Engineer: The target is a gamma-glutamylcyclotransferase AIG2-like domain-containing protein from a Euryarchaeota archaeon.

Target sequence: MDMTSSMPYFGYGSNLDEEDWIHFCAKRGFDSSGMVEIGVAFLVGYEMKFHYFSKGRNGGAADVVRSDSNSEVPGVLFNLNEEAWRAMDTKEGHPNYYQRKQVTVRTSEGDIDAITYTVVAEKIREDYQQPTSEYETLIRNGLLRRDLPTTALDQALL

Starting minibinder, 64 residues: NRPYEFLRRYQFPGYDFTEAEQEFIREYVRQEFAELEAEGIELESDEEIEDVIQEVIAEYQADP

A model of the two together, with the target as the first chain:
Amino acid sequence: MDMTSSMPYFGYGSNLDEEDWIHFCAKRGFDSSGMVEIGVAFLVGYEMKFHYFSKGRNGGAADVVRSDSNSEVPGVLFNLNEEAWRAMDTKEGHPNYYQRKQVTVRTSEGDIDAITYTVVAEKIREDYQQPTSEYETLIRNGLLRRDLPTTALDQALL
Amino acid sequence: NRPYEFLRRYQFPGYDFTEAEQEFIREYVRQEFAELEAEGIELESDEEIEDVIQEVIAEYQADP
Repeated sequence: MDMTSSMPYFGYGSNLDEEDWIHFCAKRGFDSSGMVEIGVAFLVGYEMKFHYFSKGRNGGAADVVRSDSNSEVPGVLFNLNEEAWRAMDTKEGHPNYYQRKQVTVRTSEGDIDAITYTVVAEKIREDYQQPTSEYETLIRNGLLRRDLPTTALDQALL
Repeated sequence: NRPYEFLRRYQFPGYDFTEAEQEFIREYVRQEFAELEAEGIELESDEEIEDVIQEVIAEYQADP
């Protein structure tokens, strides 16, 4: 089964930062060129949350959770080749920390089905897990350089 | 006492962690041992102890 090879990846967190992806791939022995940006998108009906403490980030790492129909999380669609999907699974700590989830995202050309990663239930904490300022900056700059709103990020940090 | 003694001697075989990284990982592993103790879970073999260490390392090496 290889549904993921036919669907784009939707990123909303650290993977909006190309240098973070390249650094991870180099450190872990993956070819970083297999991740190709398609365009911006919005995950409608979700909100961003920081409720998972990542040992790798030494702080809160981003998640998205179901919310009301007026909420949305901005992000980016990517095409990943087979190696990039394995690298992404490794980067996200799949399946023990993040799980793959099929979602529908809105683009200027209509709705597209995509795969994203969400924190597994057993790693969700009850309280806010503050990200490091460095981690927050990865997401914020990724959004800003694409002229995406920071509202969902700002709300998650309250 | 056995998990903490095992961890103190653990040499991170096959990894290229700096001394600072090793200390971060040891601290996270000690936290995991304490959480298991609080839940009443006892690690009864070196294999079980090393499994916990390996899981913490895997999480530490993720960059979500």

Analyst: The structures and all effects on binding are a model's predictions, presumably reasonable but not measured.

Engineer: The first round is D63E/P64D, in the binder's tail. What do the original residues touch?

Analyst: Asp63 rests against the target's Phe24, Arg57 and Lys91. Pro64 contacts target Ser54, Glu92 and Tyr98, and its backbone hydrogen-bonds to Ser14, Arg57 and Tyr135. The pair is predicted to weaken binding. Glu63 gains a salt bridge to Arg57 but lies near target Asp20, while Asp64 lies near Glu92. Repulsion at either spot could be responsible. The starting design remains the reference.

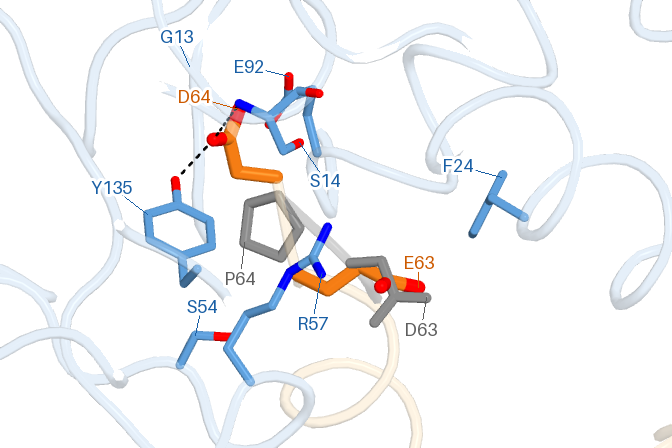
D63E/P64D with target Ser14, Phe24, Arg57 and Glu92; in close-ups, old side chains are gray, new ones orange and target residues blue. Throughout, dashed lines are the polar contacts of just the one model drawn; the text goes by what most predictions agree on, which may be fewer bonds.

Engineer: What about P64L alone, replacing the ring that sits against target Tyr98?

Analyst: Predicted binding is much weaker, and no reliable pose emerges. Leucine is also nonpolar, so the loss may reflect proline's compact shape or its restraint on the backbone.

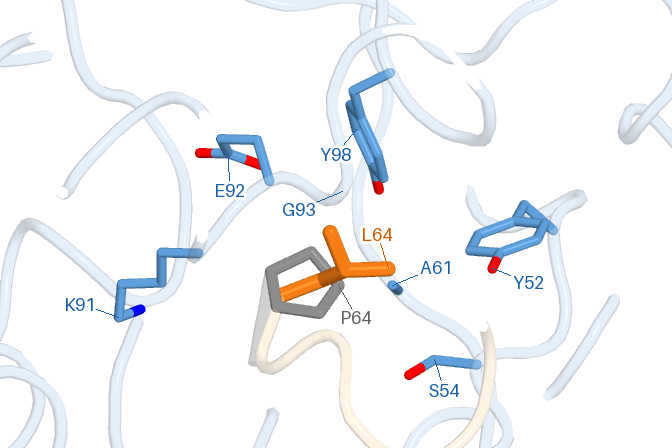
P64L with target Ser54, Glu92 and Tyr98.

Engineer: How does E55R/E59V fare, in the binder's third helix?

Analyst: Glu55 only grazes target Tyr97. Glu59 lies against that ring, hydrogen-bonds to target Tyr52 and forms a salt bridge with target Lys55. This variant is predicted to bind worse. Arg55 reaches target Asn96, and Val59 still touches Lys55 and Tyr97, but both polar links from position 59 disappear. That is a plausible cause, though the arginine may contribute.

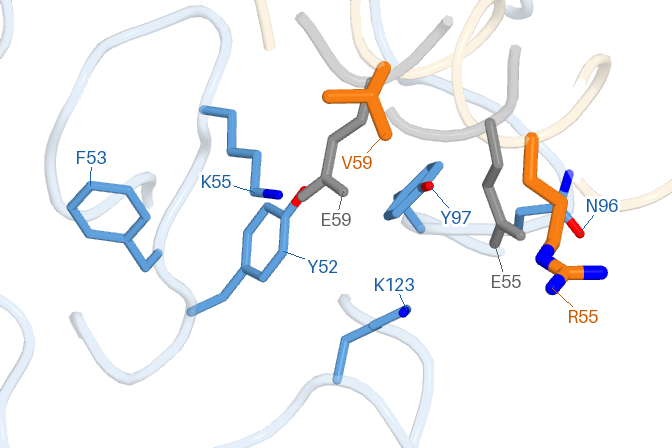
E55R/E59V with target Tyr52, Lys55, Asn96 and Tyr97.

Engineer: And E59R/Y60L?

Analyst: Glu59 is the partner of target Lys55, and binder Tyr60 lightly brushes that lysine and Gly56. Together the mutations are predicted to impair binding severely, leaving no dependable pose. A positive charge facing the lysine is a likely liability, but I cannot separate it from the loss of Tyr60.

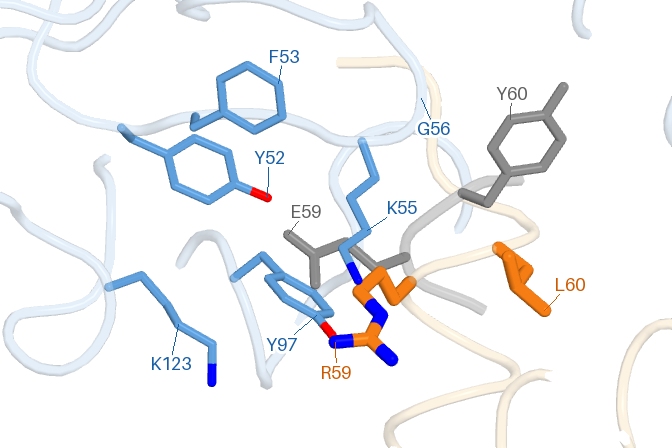
E59R/Y60L with target Lys55, Gly56 and Tyr97.

Engineer: What does P64I do to the proline's seat among target Ser54, Glu92 and Tyr98?

Analyst: It is predicted to weaken binding greatly, and the binder's placement is uncertain. As with leucine, a branched hydrocarbon seems a poor substitute for the ring.

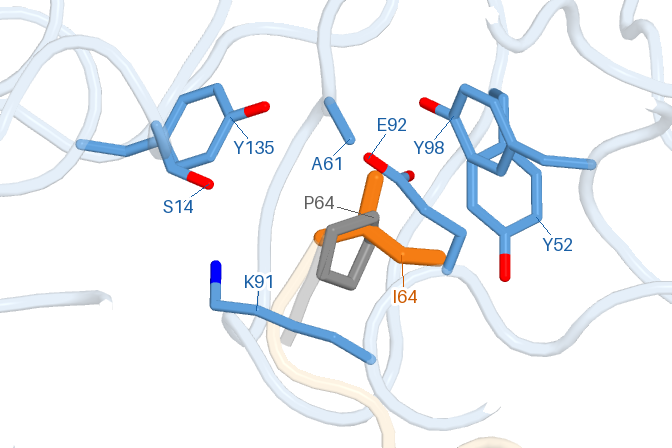
P64I with target Ser14, Glu92, Tyr98 and Tyr135.

Engineer: Next is Q61F/P64D. Besides replacing that proline, it changes Gln61, whose backbone hydrogen-bonds to target Arg28.

Analyst: Predicted binding is weaker. Phe61 lies against target Phe24, Lys27 and Arg28, while Asp64 hydrogen-bonds to target Tyr9 and Gly13 but sits near Glu92. The pose shifts, and binder Tyr28 and Val56 lose contacts around target Phe53, Lys55 and Asn58. The new interactions apparently do not make up for the disturbance.

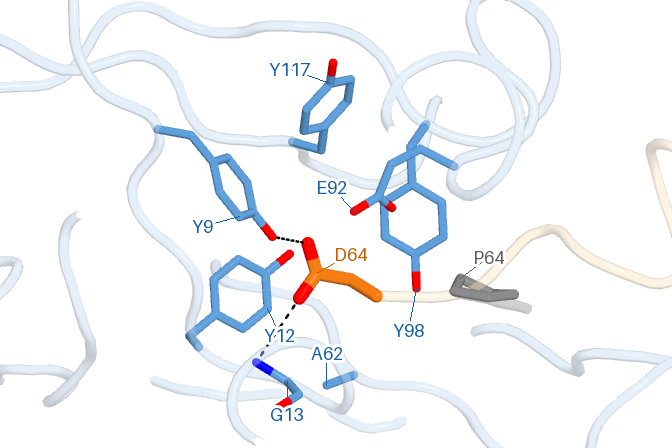
P64D with target Tyr9, Gly13, Glu92 and Tyr98.

Engineer: What happens with P64D alone, where the proline meets target Glu92 and Tyr98?

Analyst: It too is predicted to bind worse. The pose shifts in a similar way, with Asp64 touching target Tyr12 and hydrogen-bonding to the Gly13 backbone. This mutation is thus enough to explain the direction of both earlier pairs containing it. Losing the ring and placing an acid beside Glu92 probably both matter.

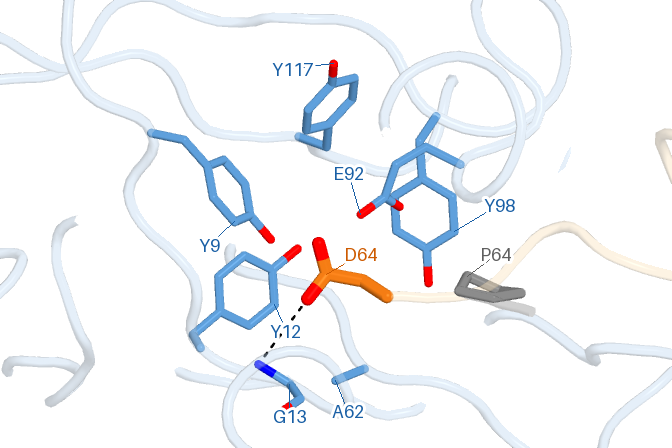
P64D with target Tyr12, Gly13, Glu92 and Tyr98.

Engineer: How about Y28F/L36A, in the binder's second helix?

Analyst: Tyr28 leans on target Phe53 and Lys55 and hydrogen-bonds to Asn58, while Leu36 has no consistent contact. The pair is predicted to improve binding and becomes the reference. Phe28 keeps the packing without the hydrogen bond, and Ala36 stays clear of the target. That bond appears dispensable, but the contacts do not explain the gain or show which mutation supplies it.

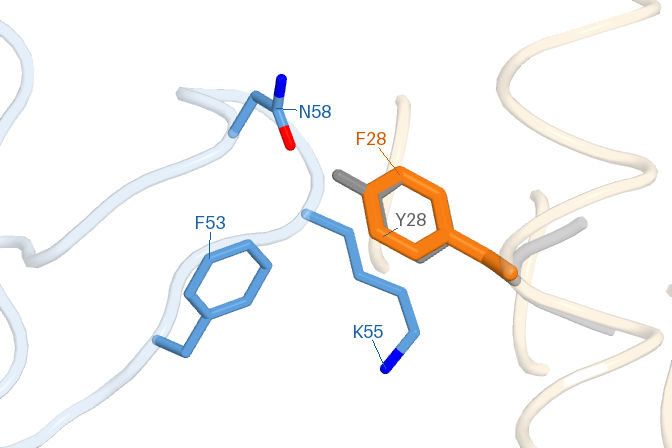
Y28F with target Phe53, Lys55 and Asn58.

Engineer: Then Y10F/F17L, at two binder loop residues with no lasting target contact?

Analyst: They are predicted to impair binding. Neither replacement engages the target, so the interface offers no explanation. The binder's own fold may be affected.

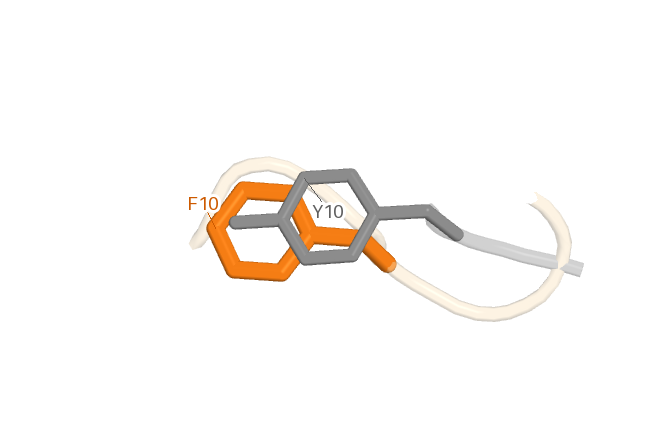
Y10F, with no target residue close enough to draw.

Engineer: What comes of E32K/D63N?

Analyst: In the current reference, binder Glu32 forms a salt bridge with target Lys55. Asp63 forms one with target Lys27, alongside its contacts with Phe24, Arg57 and Lys91. Predicted binding is about the same, so the reference stays. Both bridges go, but Asn63 keeps the backbone hydrogen bonds to Arg57 and Lys91, and binder Glu55 picks up target Asn96, Tyr97 and Lys123. Either those charges matter little or the new contacts compensate.

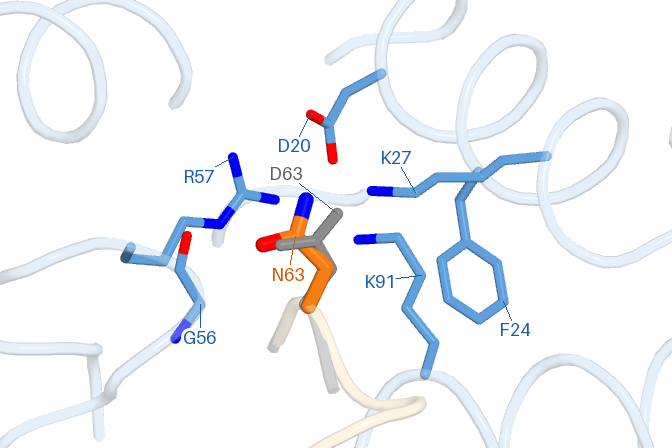
D63N with target Phe24, Lys27, Arg57 and Lys91.

Engineer: And E59Y/P64H? Glu59 now pairs with both target Lys55 and Lys123, and Pro64 still rests on Glu92 and Tyr98.

Analyst: This design is predicted to bind worse. Tyr59 touches target Lys55 and Tyr97 but loses both salt bridges and the hydrogen bond to Tyr52. His64 fits against target Tyr52, Ser54, Glu92 and Tyr98, so size alone seems not to explain the leucine and isoleucine results. Losing the acid or the proline could account for this decline.

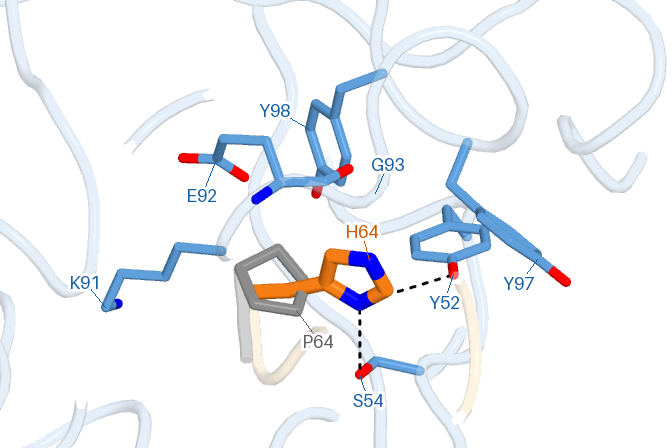
P64H with target Tyr52, Ser54, Glu92 and Tyr98.

Engineer: What about E55A/A62K?

Analyst: Binder Glu55 only skims target Tyr97, and Ala62 sits loosely by target Gly56, Thr90, Lys91 and Gly93. Predicted binding is weaker. Ala55 still skims Tyr97, while Lys62 contacts Gly93 and brings a positive charge near target Arg28. Binder Glu59 also loses its bridge to Lys123. Repulsion from Arg28 is a reasonable suspect, though neither mutation appears alone.

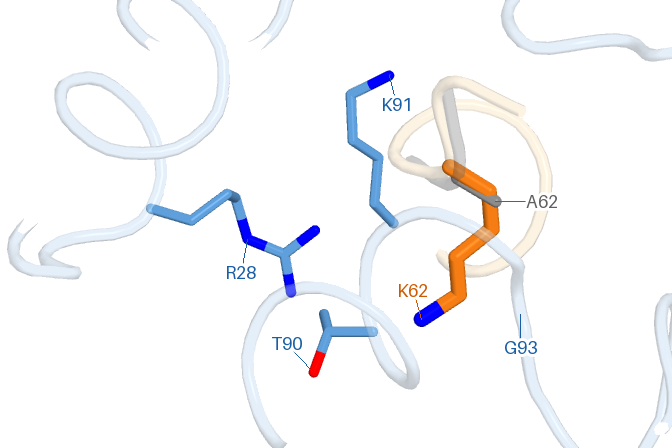
A62K with target Arg28, Thr90, Lys91 and Gly93.

Engineer: R8E reverses a charge in the binder's first helix, where Arg8 has no regular target contact. What follows?

Analyst: Predicted binding is essentially unchanged, and the mutation is not kept. Glu8 does not engage the target either, which probably explains the tolerance.

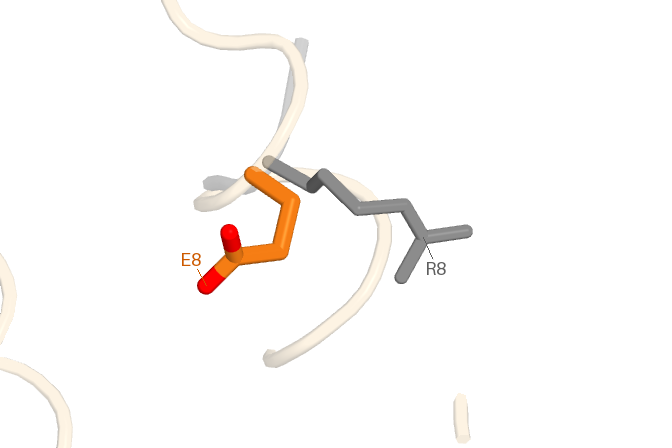
R8E, with no target residue near enough to show.

Engineer: How does F28T fare, replacing the ring that lies against target Phe53 and Lys55?

Analyst: It is predicted to strengthen binding and becomes the reference. Thr28 has no stable target contact. Binder Glu32 and Val56 let go of target Lys55, and Glu59 loses its hydrogen bond to Tyr52. Meanwhile binder Glu55 settles against target Asn96 and Tyr97 and forms a salt bridge with Lys123. Removing the ring may let the third helix sit more favorably. Those Glu55 contacts also arise in rounds with no predicted gain, however, so they are not the whole explanation.

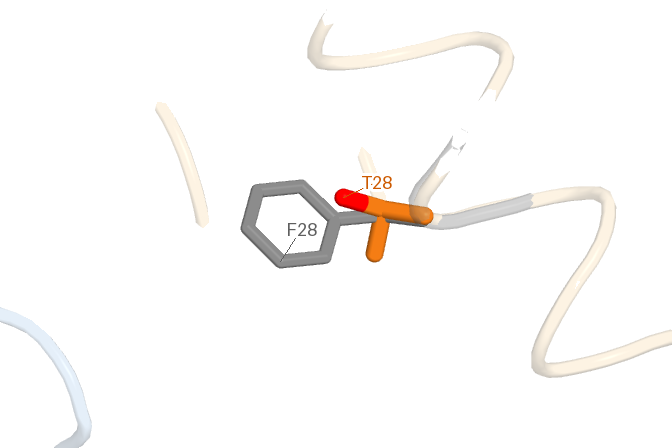
F28T, with the old binder laid onto the new pose and no target residue close enough to draw.

Engineer: What does T28F/E32D do, given that neither Thr28 nor Glu32 now holds on to the target?

Analyst: Predicted binding is far weaker. Phe28 returns to target Phe53 and Lys55, Asp32 hardly reaches that lysine, and binder Glu55 loses Asn96, Tyr97 and Lys123. Restoring the ring presumably undoes the previous gain. The larger drop hints at an added cost from aspartate, which is shorter than glutamate and less suited to a helix.

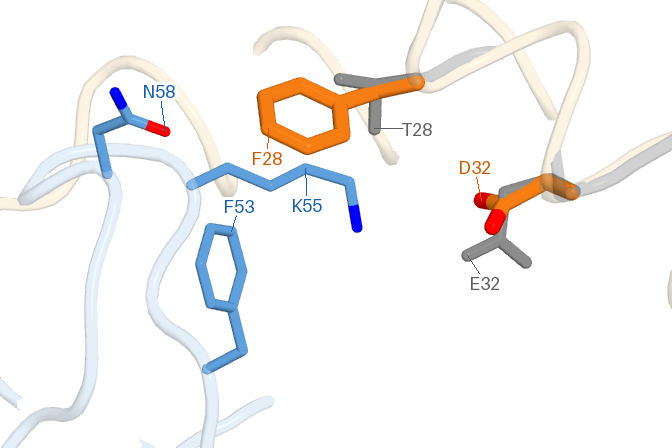
T28F/E32D with target Phe53, Lys55 and Asn58, the old binder laid onto the new pose.

Engineer: And D51A, at a third-helix residue with no persistent target contact?

Analyst: It is predicted to leave binding much as it is. Ala51 makes no steady contact either, so this side chain seems to matter little. The reference stays.

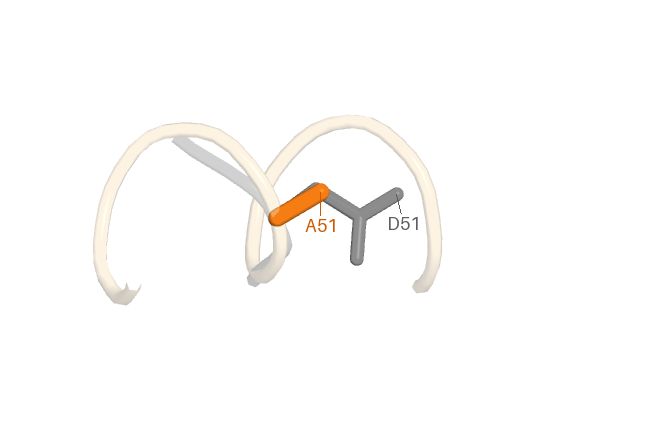
D51A, with no target residue within drawing range.

Engineer: Which design is best overall?

Analyst: The one carrying Y28T/L36A relative to the start. It is predicted to bind far better, with a confidently modelled interface.

Final sequence: NRPYEFLRRYQFPGYDFTEAEQEFIRETVRQEFAEAEAEGIELESDEEIEDVIQEVIAEYQADP

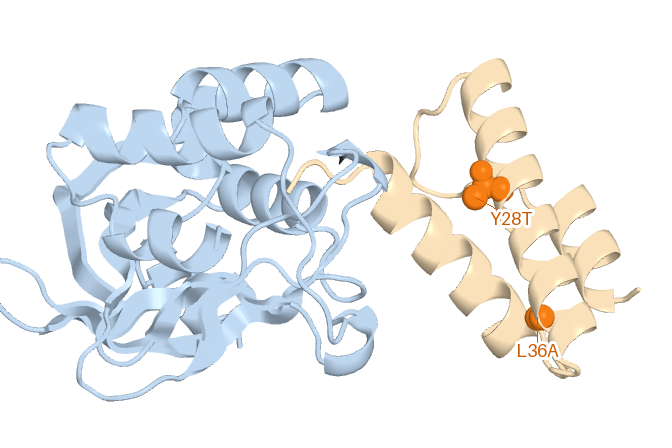
The whole final complex, with the target pale blue, the binder pale orange and side chains that differ from the start as orange spheres.

Engineer: So what does this target want from a binder?

Analyst: The predictions favor an interface carried by the third helix and tail. In the helix, binder Glu55 and Glu59 pair with target Lys123 and Lys55 respectively, and join the small Ala58 against target Tyr97. The backbones of binder residues 60 and 61 hydrogen-bond to target Arg28. Position 63 suits aspartate, or possibly asparagine, with its backbone bonded to target Arg57 and Lys91. Position 64 favors proline, resting on target Tyr98 with backbone bonds to Ser14 and Tyr135.

At binder position 28, the predictions prefer threonine to phenylalanine, even though the ring touches more of the target. They argue against leucine, isoleucine or aspartate at 64. More tentatively, since the evidence comes from paired mutations, they disfavor losing the acid at 59, placing lysine at 62, shortening Glu32 and altering the loop residues Tyr10 and Phe17.